Mutations in a minibinder against pyridoxine/pyridoxamine 5'-phosphate oxidase

The target is bacterial pyridoxine/pyridoxamine 5'-phosphate oxidase.

Target sequence: MNRDLAQMRRDYHLTPLLEEQAGQTPWPLFEIWMQEAIQSPHQDANAMLLSSVDTQGQPHARIVLLKGYSTEGLVFYTNYQSAKGQEIAQSPKVALTFWWEALERQIRIEGEARQLAPEASDTYFQSRPRDSQLGAWASAQSQILQSREQLSERFQQLQDQYPENAPIPRPAHWGGYCVHPHTFEFWQGQPNRLHDRLRFERHPASDWQLVRLSP

Starting binder sequence: EKKKVYLLLPNKAREINPDARRVDKYKIKNEEDIERIAKERGDSKEEKEILRKIAKDQFKLEE

In silico complex, binder last:
Amino acid sequence: MNRDLAQMRRDYHLTPLLEEQAGQTPWPLFEIWMQEAIQSPHQDANAMLLSSVDTQGQPHARIVLLKGYSTEGLVFYTNYQSAKGQEIAQSPKVALTFWWEALERQIRIEGEARQLAPEASDTYFQSRPRDSQLGAWASAQSQILQSREQLSERFQQLQDQYPENAPIPRPAHWGGYCVHPHTFEFWQGQPNRLHDRLRFERHPASDWQLVRLSP
Amino acid sequence: EKKKVYLLLPNKAREINPDARRVDKYKIKNEEDIERIAKERGDSKEEKEILRKIAKDQFKLEE
């Protein structure tokens, strides 16, 4: 019984990744893979590893959540003055990685992160639950805390400052980035290490070009 | 083909069903989509207006 289930799951998730099905840009395939990931048993299908580089060439990476996308790029929100925000300000080149184990799929995206317009970040901030808005203020200073109680005290002070019905403004250092991609790589696990790898690349002001890569 | 905007929004059913998936993905091309999505989600009038603004402000839906 367990062997039969494992075999069924493996066969279901080993669909070939073919150039003829990829289209002329990466976006149709990304849309399909994202939809299938959301419908699969992943905790956060929209979780992605954001990779950035500091002034000394050291890469750093952490999970962020994709909040939306279009042909312009992929959007997430953060503290602009955090380590990741400071790294992006210095060098906007970033990578995004999705891993969907249940489907044996990976997507690697490379591009440049640019801040959203302040109005766009204001709108998104206003959509957040009030406690999340207060949390953005409480954690906004990126200071070393003396204790966990210090954070709780800051949160309480902010609650007192902003009664339940009072609007909470967006902190200037909290907002969104749009990652403008120039490379997508789609990876599909296959038997015998013959994994499918398709890469879309474009140079500035050019059309997307598609190639198949060796496993 | 016209620009397609996708928003990833929290699944509201998780308030009462912890087994519901965490996010749903919504394609938005026009105002009719915003009306449809708000109805499907059970959004209030205020929540719908926020959805409209995110789609327009964050992604410039109407170019």
């Amino acid at each position: 019984m367990n062997r039969d289930l494992a075999q069924m799951r493996r066969d279901y998730h080993l669909t070939p990744l073919l150039e003829e099905q990829a289209g002329q840009t990466p976006w149709p395939l990304f849309e399909i893979w994202m939809q299938e990931a959301i419908q699969s048993p992943h905790q956060d299908a929209n979780a992605m590893l954001l990779s950035s580089v500091d002034t000394q060439g050291q890469p750093h990476a952490r999970i962020v959540l994709l909040k939306g996308y279009s042909t312009e790029g992929l959007v997430f929100y953060t503290n602009y003055q955090s380590a990741k925000g400071q790294e992006i300000a210095q060098s906007p080149k970033v990578a995004l990685t999705f891993w969907w184990e249940a489907l044996e799929r990976q997507i690697r995206i490379e591009g440049e992160a640019r801040q959203l317009a302040p109005e766009a970040s204001d709108t998104y901030f206003q959509s957040r639950p009030r406690d999340s808005q207060l949390g953005a203020w409480a954690s906004a200073q990126s200071q070393i805390l003396q204790s966990r109680e210090q954070l709780s005290e800051r949160f309480q002070q902010l609650q007192d400052q902003y009664p339940e019905n009072a609007p909470i403004p967006r902190p200037a250092h909290w907002g969104g980035y749009c990652v403008h991609p120039h490379t997508f790589e789609f990876w599909q696990g296959q038997p015998n290490r013959l994994h499918d790898r398709l890469r879309f690349e474009r140079h500035p002001a050019s059309d997307w070009q598609l190639v198949r890569l060796s496993p | 083909e016209k620009k397609k905007v996708y928003l990833l929004l929290p699944n509201k059913a998780r308030e009462i069903n912890p087994d519901a998936r965490r996010v749903d993905k919504y394609k938005i091309k026009n105002e009719e989509d915003i009306e449809r999505i708000a109805k499907e989600r059970g959004d209030s009038k205020e929540e719908k207006e926020i959805l409209r603004k995110i789609a327009k402000d964050q992604f410039k839906l109407e170019e």

Every structure and binding effect described here is a computational prediction, not a measurement.

1. K4P+D24L replaces the binder's loop residue Lys4, which grazes target Tyr69, Ser70 and Thr71, and its second-strand Asp24, which has no stable target contact. The pair makes predicted binding much stronger and is carried forward. Pro4 only brushes target Ser70, and Leu24 remains outside the interface. Binder Arg21 gains a hydrogen bond to the backbone of target Ser40, while binder Lys3 loses its salt bridge to target Glu72. These contacts hardly explain the gain, which may reflect a steadier binder fold.

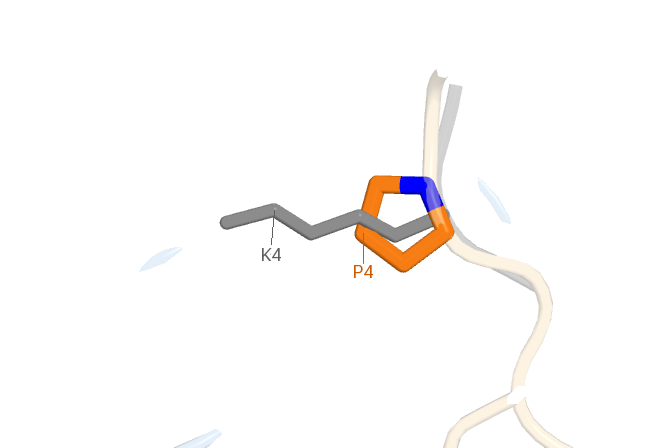
The K4P site, with the old side chain gray and the new one orange; target residues, blue in close-ups, are too distant to appear here. The close-ups each come from a single predicted structure, whose polar contacts are dashed; a bond that most other predictions lack is treated as absent in the text.

2. R21D+R22L alters a binder loop where Arg21 lies against target Gln39 and bonds to the Ser40 backbone, and Arg22 meets target Gln43 and pairs with Asp44. The mutations are expected to weaken binding greatly. Asp21 finds no lasting partner, and Leu22 merely grazes Gln43. Losing the hydrogen bond and salt bridge together probably loosens this loop's hold.

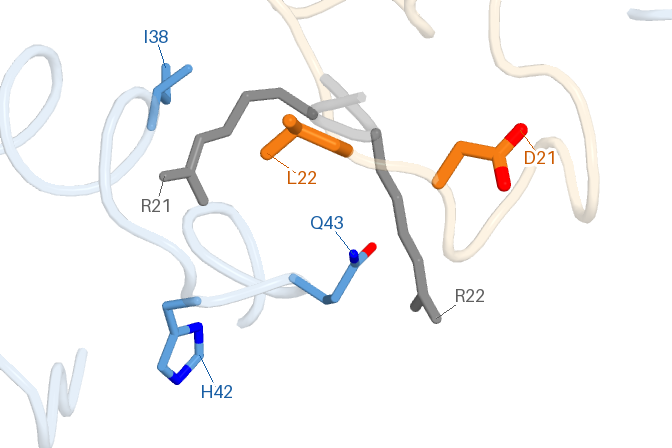
R21D+R22L near target Ile38, His42 and Gln43, with the old binder superimposed on the new pose.

3. L7W+V23H changes the binder's first-strand Leu7, in slight contact with target Lys67 and Gly68, and second-strand Val23, which rests on target Asn46. On this prediction, the pair would make binding much weaker. No reliable bound structure emerges. Either ring might crowd the interface, but their effects cannot be separated.

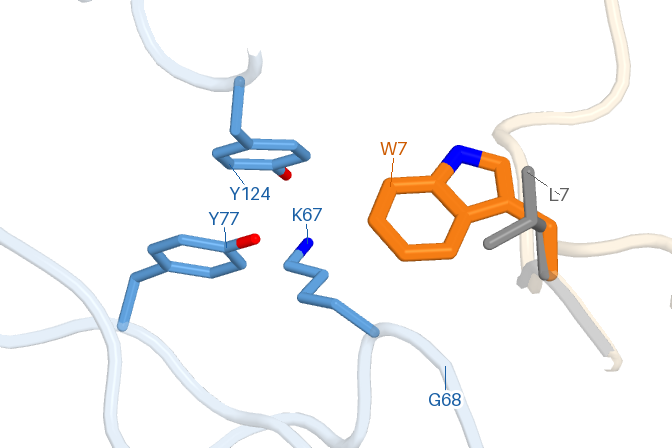
L7W with target Lys67, Gly68, Tyr77 and Tyr124.

4. The binder is altered by V23G, which removes the side chain resting on target Asn46. Its modelled grip is thereby greatly loosened. Gly23 makes no persistent contact. Valine probably supplies both packing and a preference for strand geometry, neither of which flexible glycine offers.

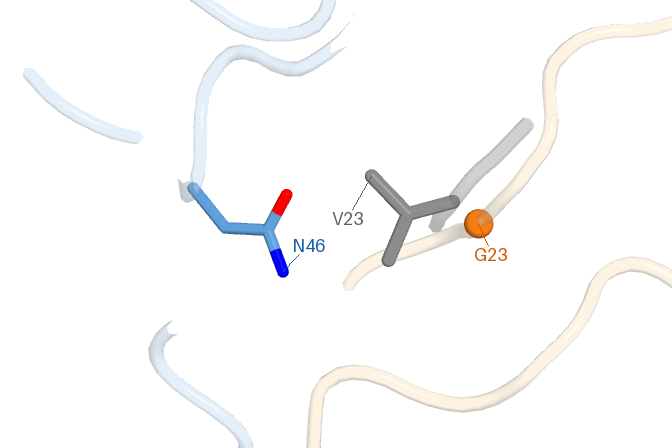
V23G beside target Asn46.

5. K3R+V23N replaces binder Lys3, a loop residue brushing target Thr71, and Val23, the partner of target Asn46. Once both are in the sequence, predicted affinity is lower. Arg3 forms a salt bridge with target Glu72, but Asn23 only skims target Ile38, Asp44 and Asn46. The new charge pair apparently cannot offset the loss of valine's packing.

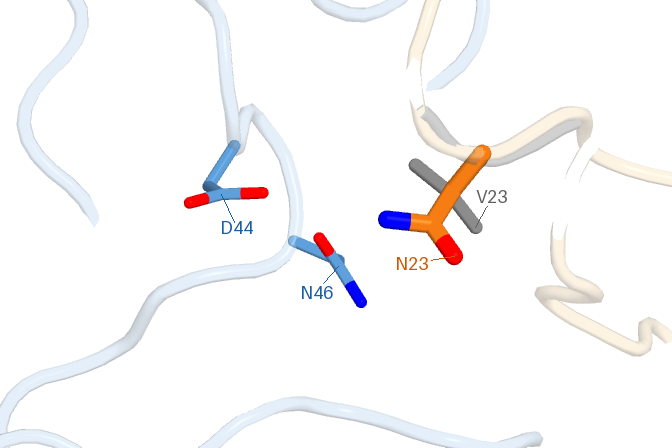
V23N with target Asp44 and Asn46.

6. F59K replaces a ring in the binder's C-terminal loop that lies against target Gly68, Tyr69, Ser70 and Val75. Computed binding is far down against the best design so far. The variant cannot be placed with confidence. A flexible, charged lysine is probably a poor substitute for a flat, nonpolar ring on this uncharged patch.

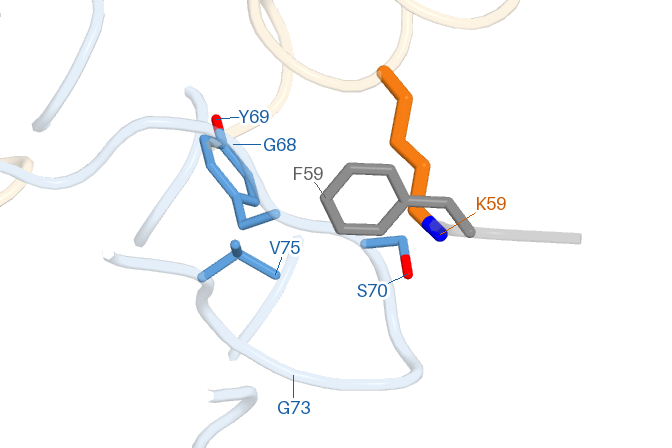
F59K superimposed on the earlier pose, with target Gly68, Tyr69, Ser70 and Val75.

7. L7K+R14A changes binder Leu7, which brushes target Lys67 and Gly68, and first-helix Arg14, which just reaches target Gln43. The pair makes predicted binding much weaker. The bound arrangement is uncertain, and such light contacts explain little, although Lys7 might be repelled by target Lys67.

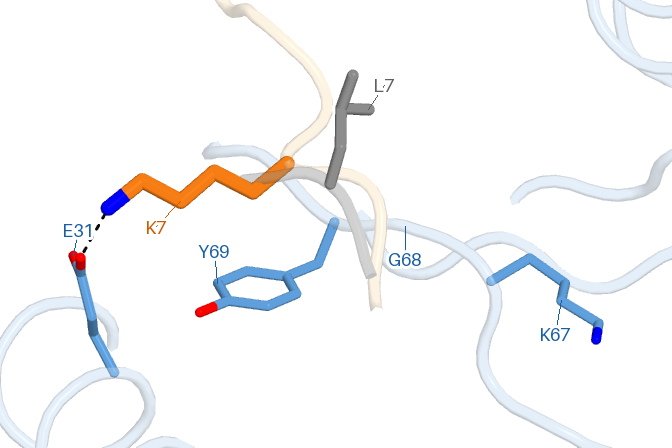
L7K with target Glu31, Lys67, Gly68 and Tyr69.

8. L8R+K25H alters both binder strands. Leu8 contacts target Leu66, Lys67 and Tyr69, sharing a backbone hydrogen bond with Lys67. Lys25 forms a salt bridge with target Glu31, bonds to Gln35 and lies along Met34, Ile38 and Tyr69. The mutations are expected to weaken binding greatly. No dependable complex results. Burying arginine's charge in leucine's place is a plausible cause, though His25 may contribute.

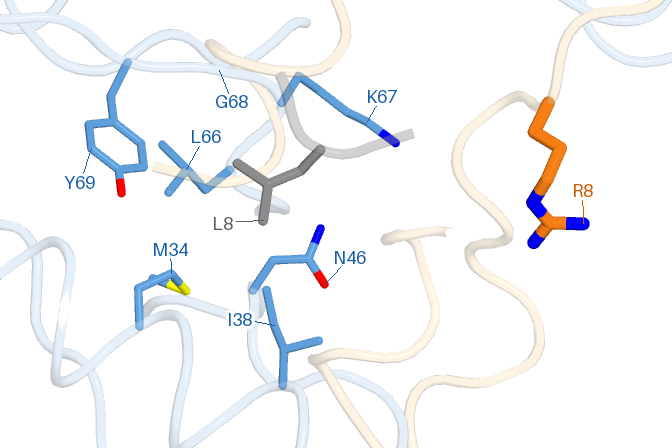
L8R superimposed on the earlier pose, with target Met34, Leu66, Lys67 and Tyr69.

9. I54H replaces an isoleucine on the binder's third helix that sits against target Tyr124. On this prediction, it would make binding much weaker. The binder's position becomes uncertain, suggesting that the tyrosine ring is better served by an aliphatic neighbor than by the more polar histidine.

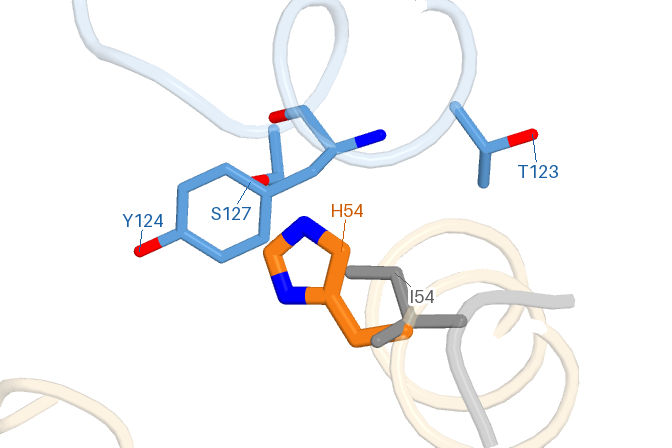
I54H superimposed on the earlier pose, with target Thr123, Tyr124 and Ser127.

10. The binder's first strand is altered by Y6V+L7H. Tyr6 lies against target Glu31 and Tyr69 and pairs with the Tyr69 backbone, while Leu7 grazes target Lys67 and Gly68. The modelled grip is greatly loosened. No trustworthy placement is found. Valine probably covers too little of the surface beneath the tyrosine ring, but His7 may share the blame.

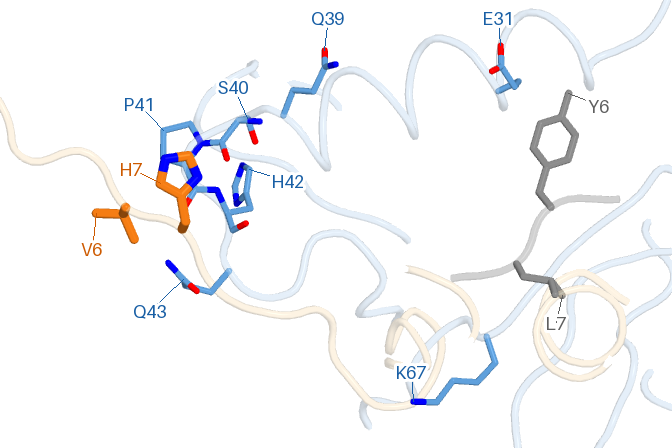
Y6V+L7H superimposed on the earlier pose, with target residues including Glu31, Gln43 and Lys67.

11. L7N+F59Y makes binder Leu7, beside target Lys67 and Gly68, polar, and adds a hydroxyl to Phe59, which covers target Gly68, Tyr69, Ser70 and Val75. Once both are present, predicted affinity is far lower. The model yields no reliable contacts. The hydroxyl may be hard to bury, or the strand may need its leucine.

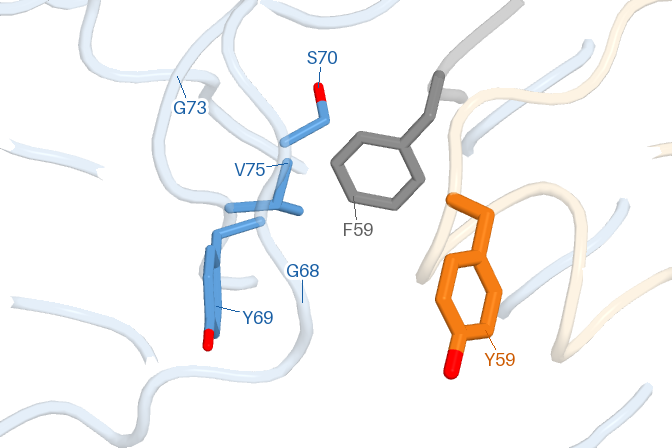
F59Y superimposed on the earlier pose, with target Gly68, Tyr69, Ser70 and Val75.

12. R14K+R21Y replaces binder Arg14, which skims target Gln43, and Arg21, which engages target Gln39 and the Ser40 backbone. Computed binding falls far below that of the best design so far. The complex is poorly defined. Tyrosine may be unable to copy arginine's flexible reach to the backbone, though Lys14 cannot be excluded as a cause.

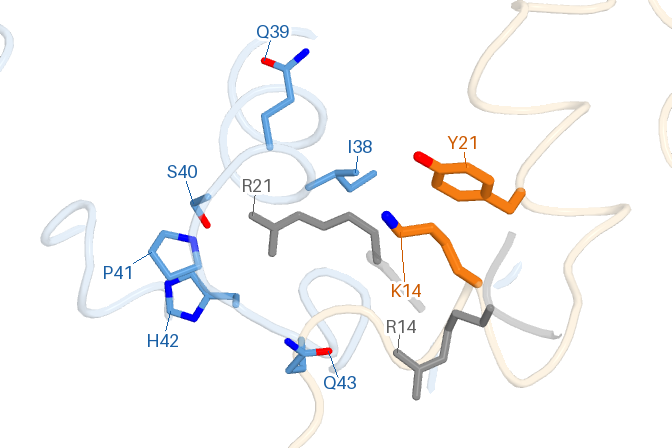
R14K+R21Y superimposed on the earlier pose, with target Ile38 through Gln43.

13. K25N shortens the binder lysine that pairs with target Glu31, bonds to Gln35 and contacts Met34, Ile38 and Tyr69. It makes predicted binding stronger and is carried forward. Asn25 keeps only the contact with Ile38, but target Glu31 now takes a salt bridge from binder Lys27 and a hydrogen bond from binder Tyr6. The shorter, neutral side chain seems to let these neighbors engage the glutamate.

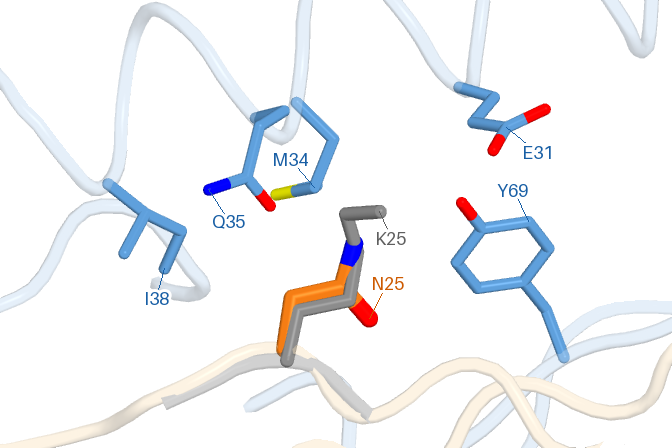
K25N with target Glu31, Met34, Gln35, Ile38 and Tyr69.

14. L7R+K27H changes binder Leu7, lightly touching target Lys67 and Gly68, and second-strand Lys27, now paired with target Glu31. The mutations are expected to weaken binding greatly. No convincing bound structure appears. Histidine, shorter and mostly neutral, probably cannot sustain the salt bridge, and Arg7 may bring an unfavorable charge near target Lys67.

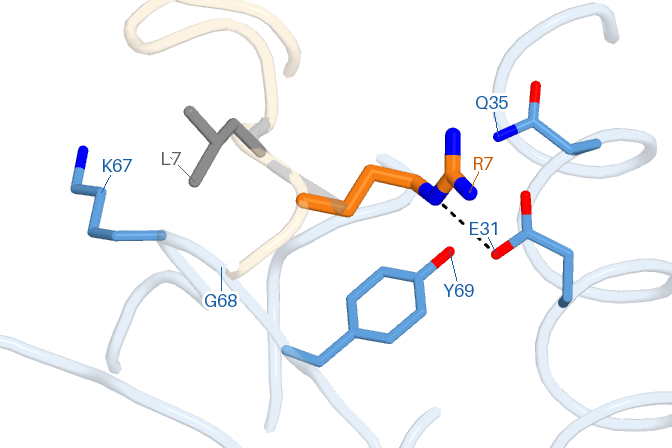
L7R with target Glu31, Gln35, Lys67, Gly68 and Tyr69.

15. N25L+Q58M replaces binder Asn25, resting on target Ile38, and third-helix Gln58, which hydrogen-bonds to target Tyr77 and contacts Leu116 and Ala120. On this prediction, the pair would make binding stronger, and it is carried forward. Leu25 meets target Met34, and Met58 settles among target Gly68, Val75, Tyr77 and Tyr124. Binder Leu8 loses contact with target Tyr69, and Arg21 its bond to target Ser40. Nonpolar packing at either mutated site, or both, probably outweighs these losses.

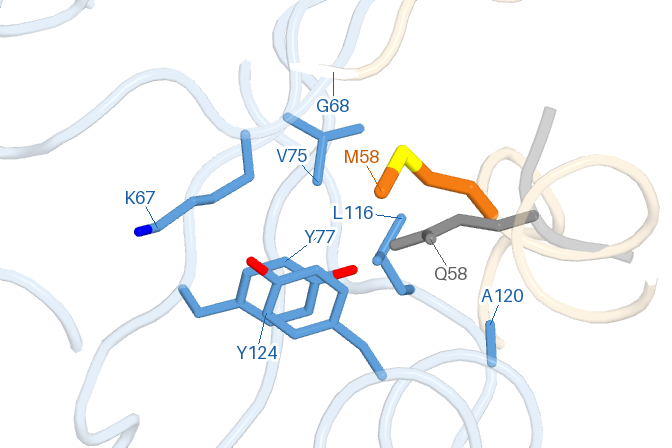
Q58M with target Gly68, Val75, Tyr77, Leu116, Ala120 and Tyr124.

16. The binder is altered by L8H+R21N. Leu8 sits against target Met34, Asn46, Leu66 and Lys67, while Arg21 contacts target Ile38 and Gln39 and bonds to their backbones. The modelled grip is greatly loosened. His8 retains leucine's contacts, but Asn21 keeps only the bond to Ile38. Binder Lys27 loses its packing against target Glu31, while the binder's ends gain contacts with target Thr71 and Leu116. A polar ring in a largely nonpolar site, or asparagine's shorter reach, may be responsible.

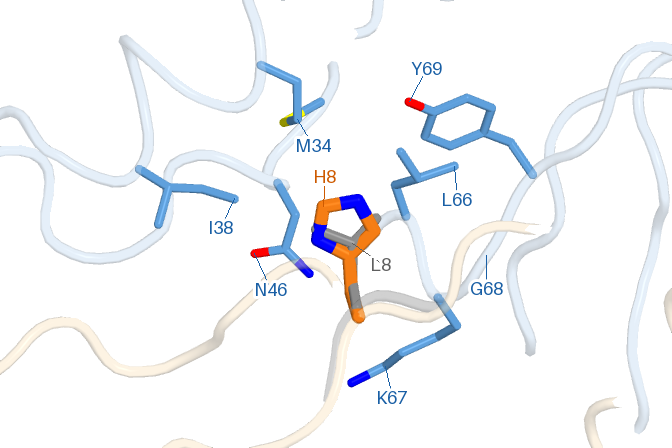
L8H with target Met34, Asn46, Leu66 and Lys67.

The best design overall carries K4P+D24L+K25L+Q58M relative to the start. Its predicted binding is far stronger, and its interface is modelled with confidence.

Final binder sequence: EKKPVYLLLPNKAREINPDARRVLLYKIKNEEDIERIAKERGDSKEEKEILRKIAKDMFKLEE

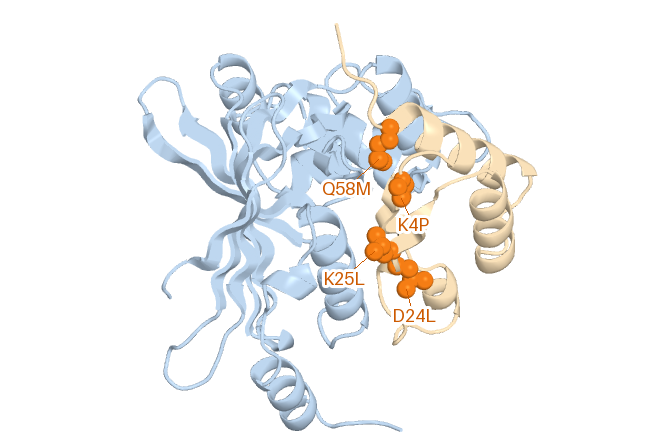
The final complex, with the target pale blue, the binder pale orange and side chains differing from the start as orange spheres.

The predictions favor a binder strand paired with the backbone of target Lys67 and Tyr69, bearing aromatic Tyr6 and aliphatic Leu8. They also favor nonpolar binder side chains elsewhere: Val23 on target Asn46, Ile54 on target Tyr124, and Phe59 over target Gly68 to Ser70 and Val75, each supported by a single mutation. Binder Leu25 against target Met34 and binder Met58 near target Tyr77 and Tyr124 are supported only as a pair, as are Pro4 and Leu24.

Long, basic binder residues suit the polar sites, with Arg21 at the backbone of target Ile38 and Gln39, Arg22 at target Asp44 and Lys27 at target Glu31. The predictions argue against losing these side chains, putting glycine at binder position 23, or introducing polar or charged groups at positions 8, 23, 54 and 59. Binder Leu7 is also safest retained, since every variant replacing it fares much worse, although always alongside another mutation.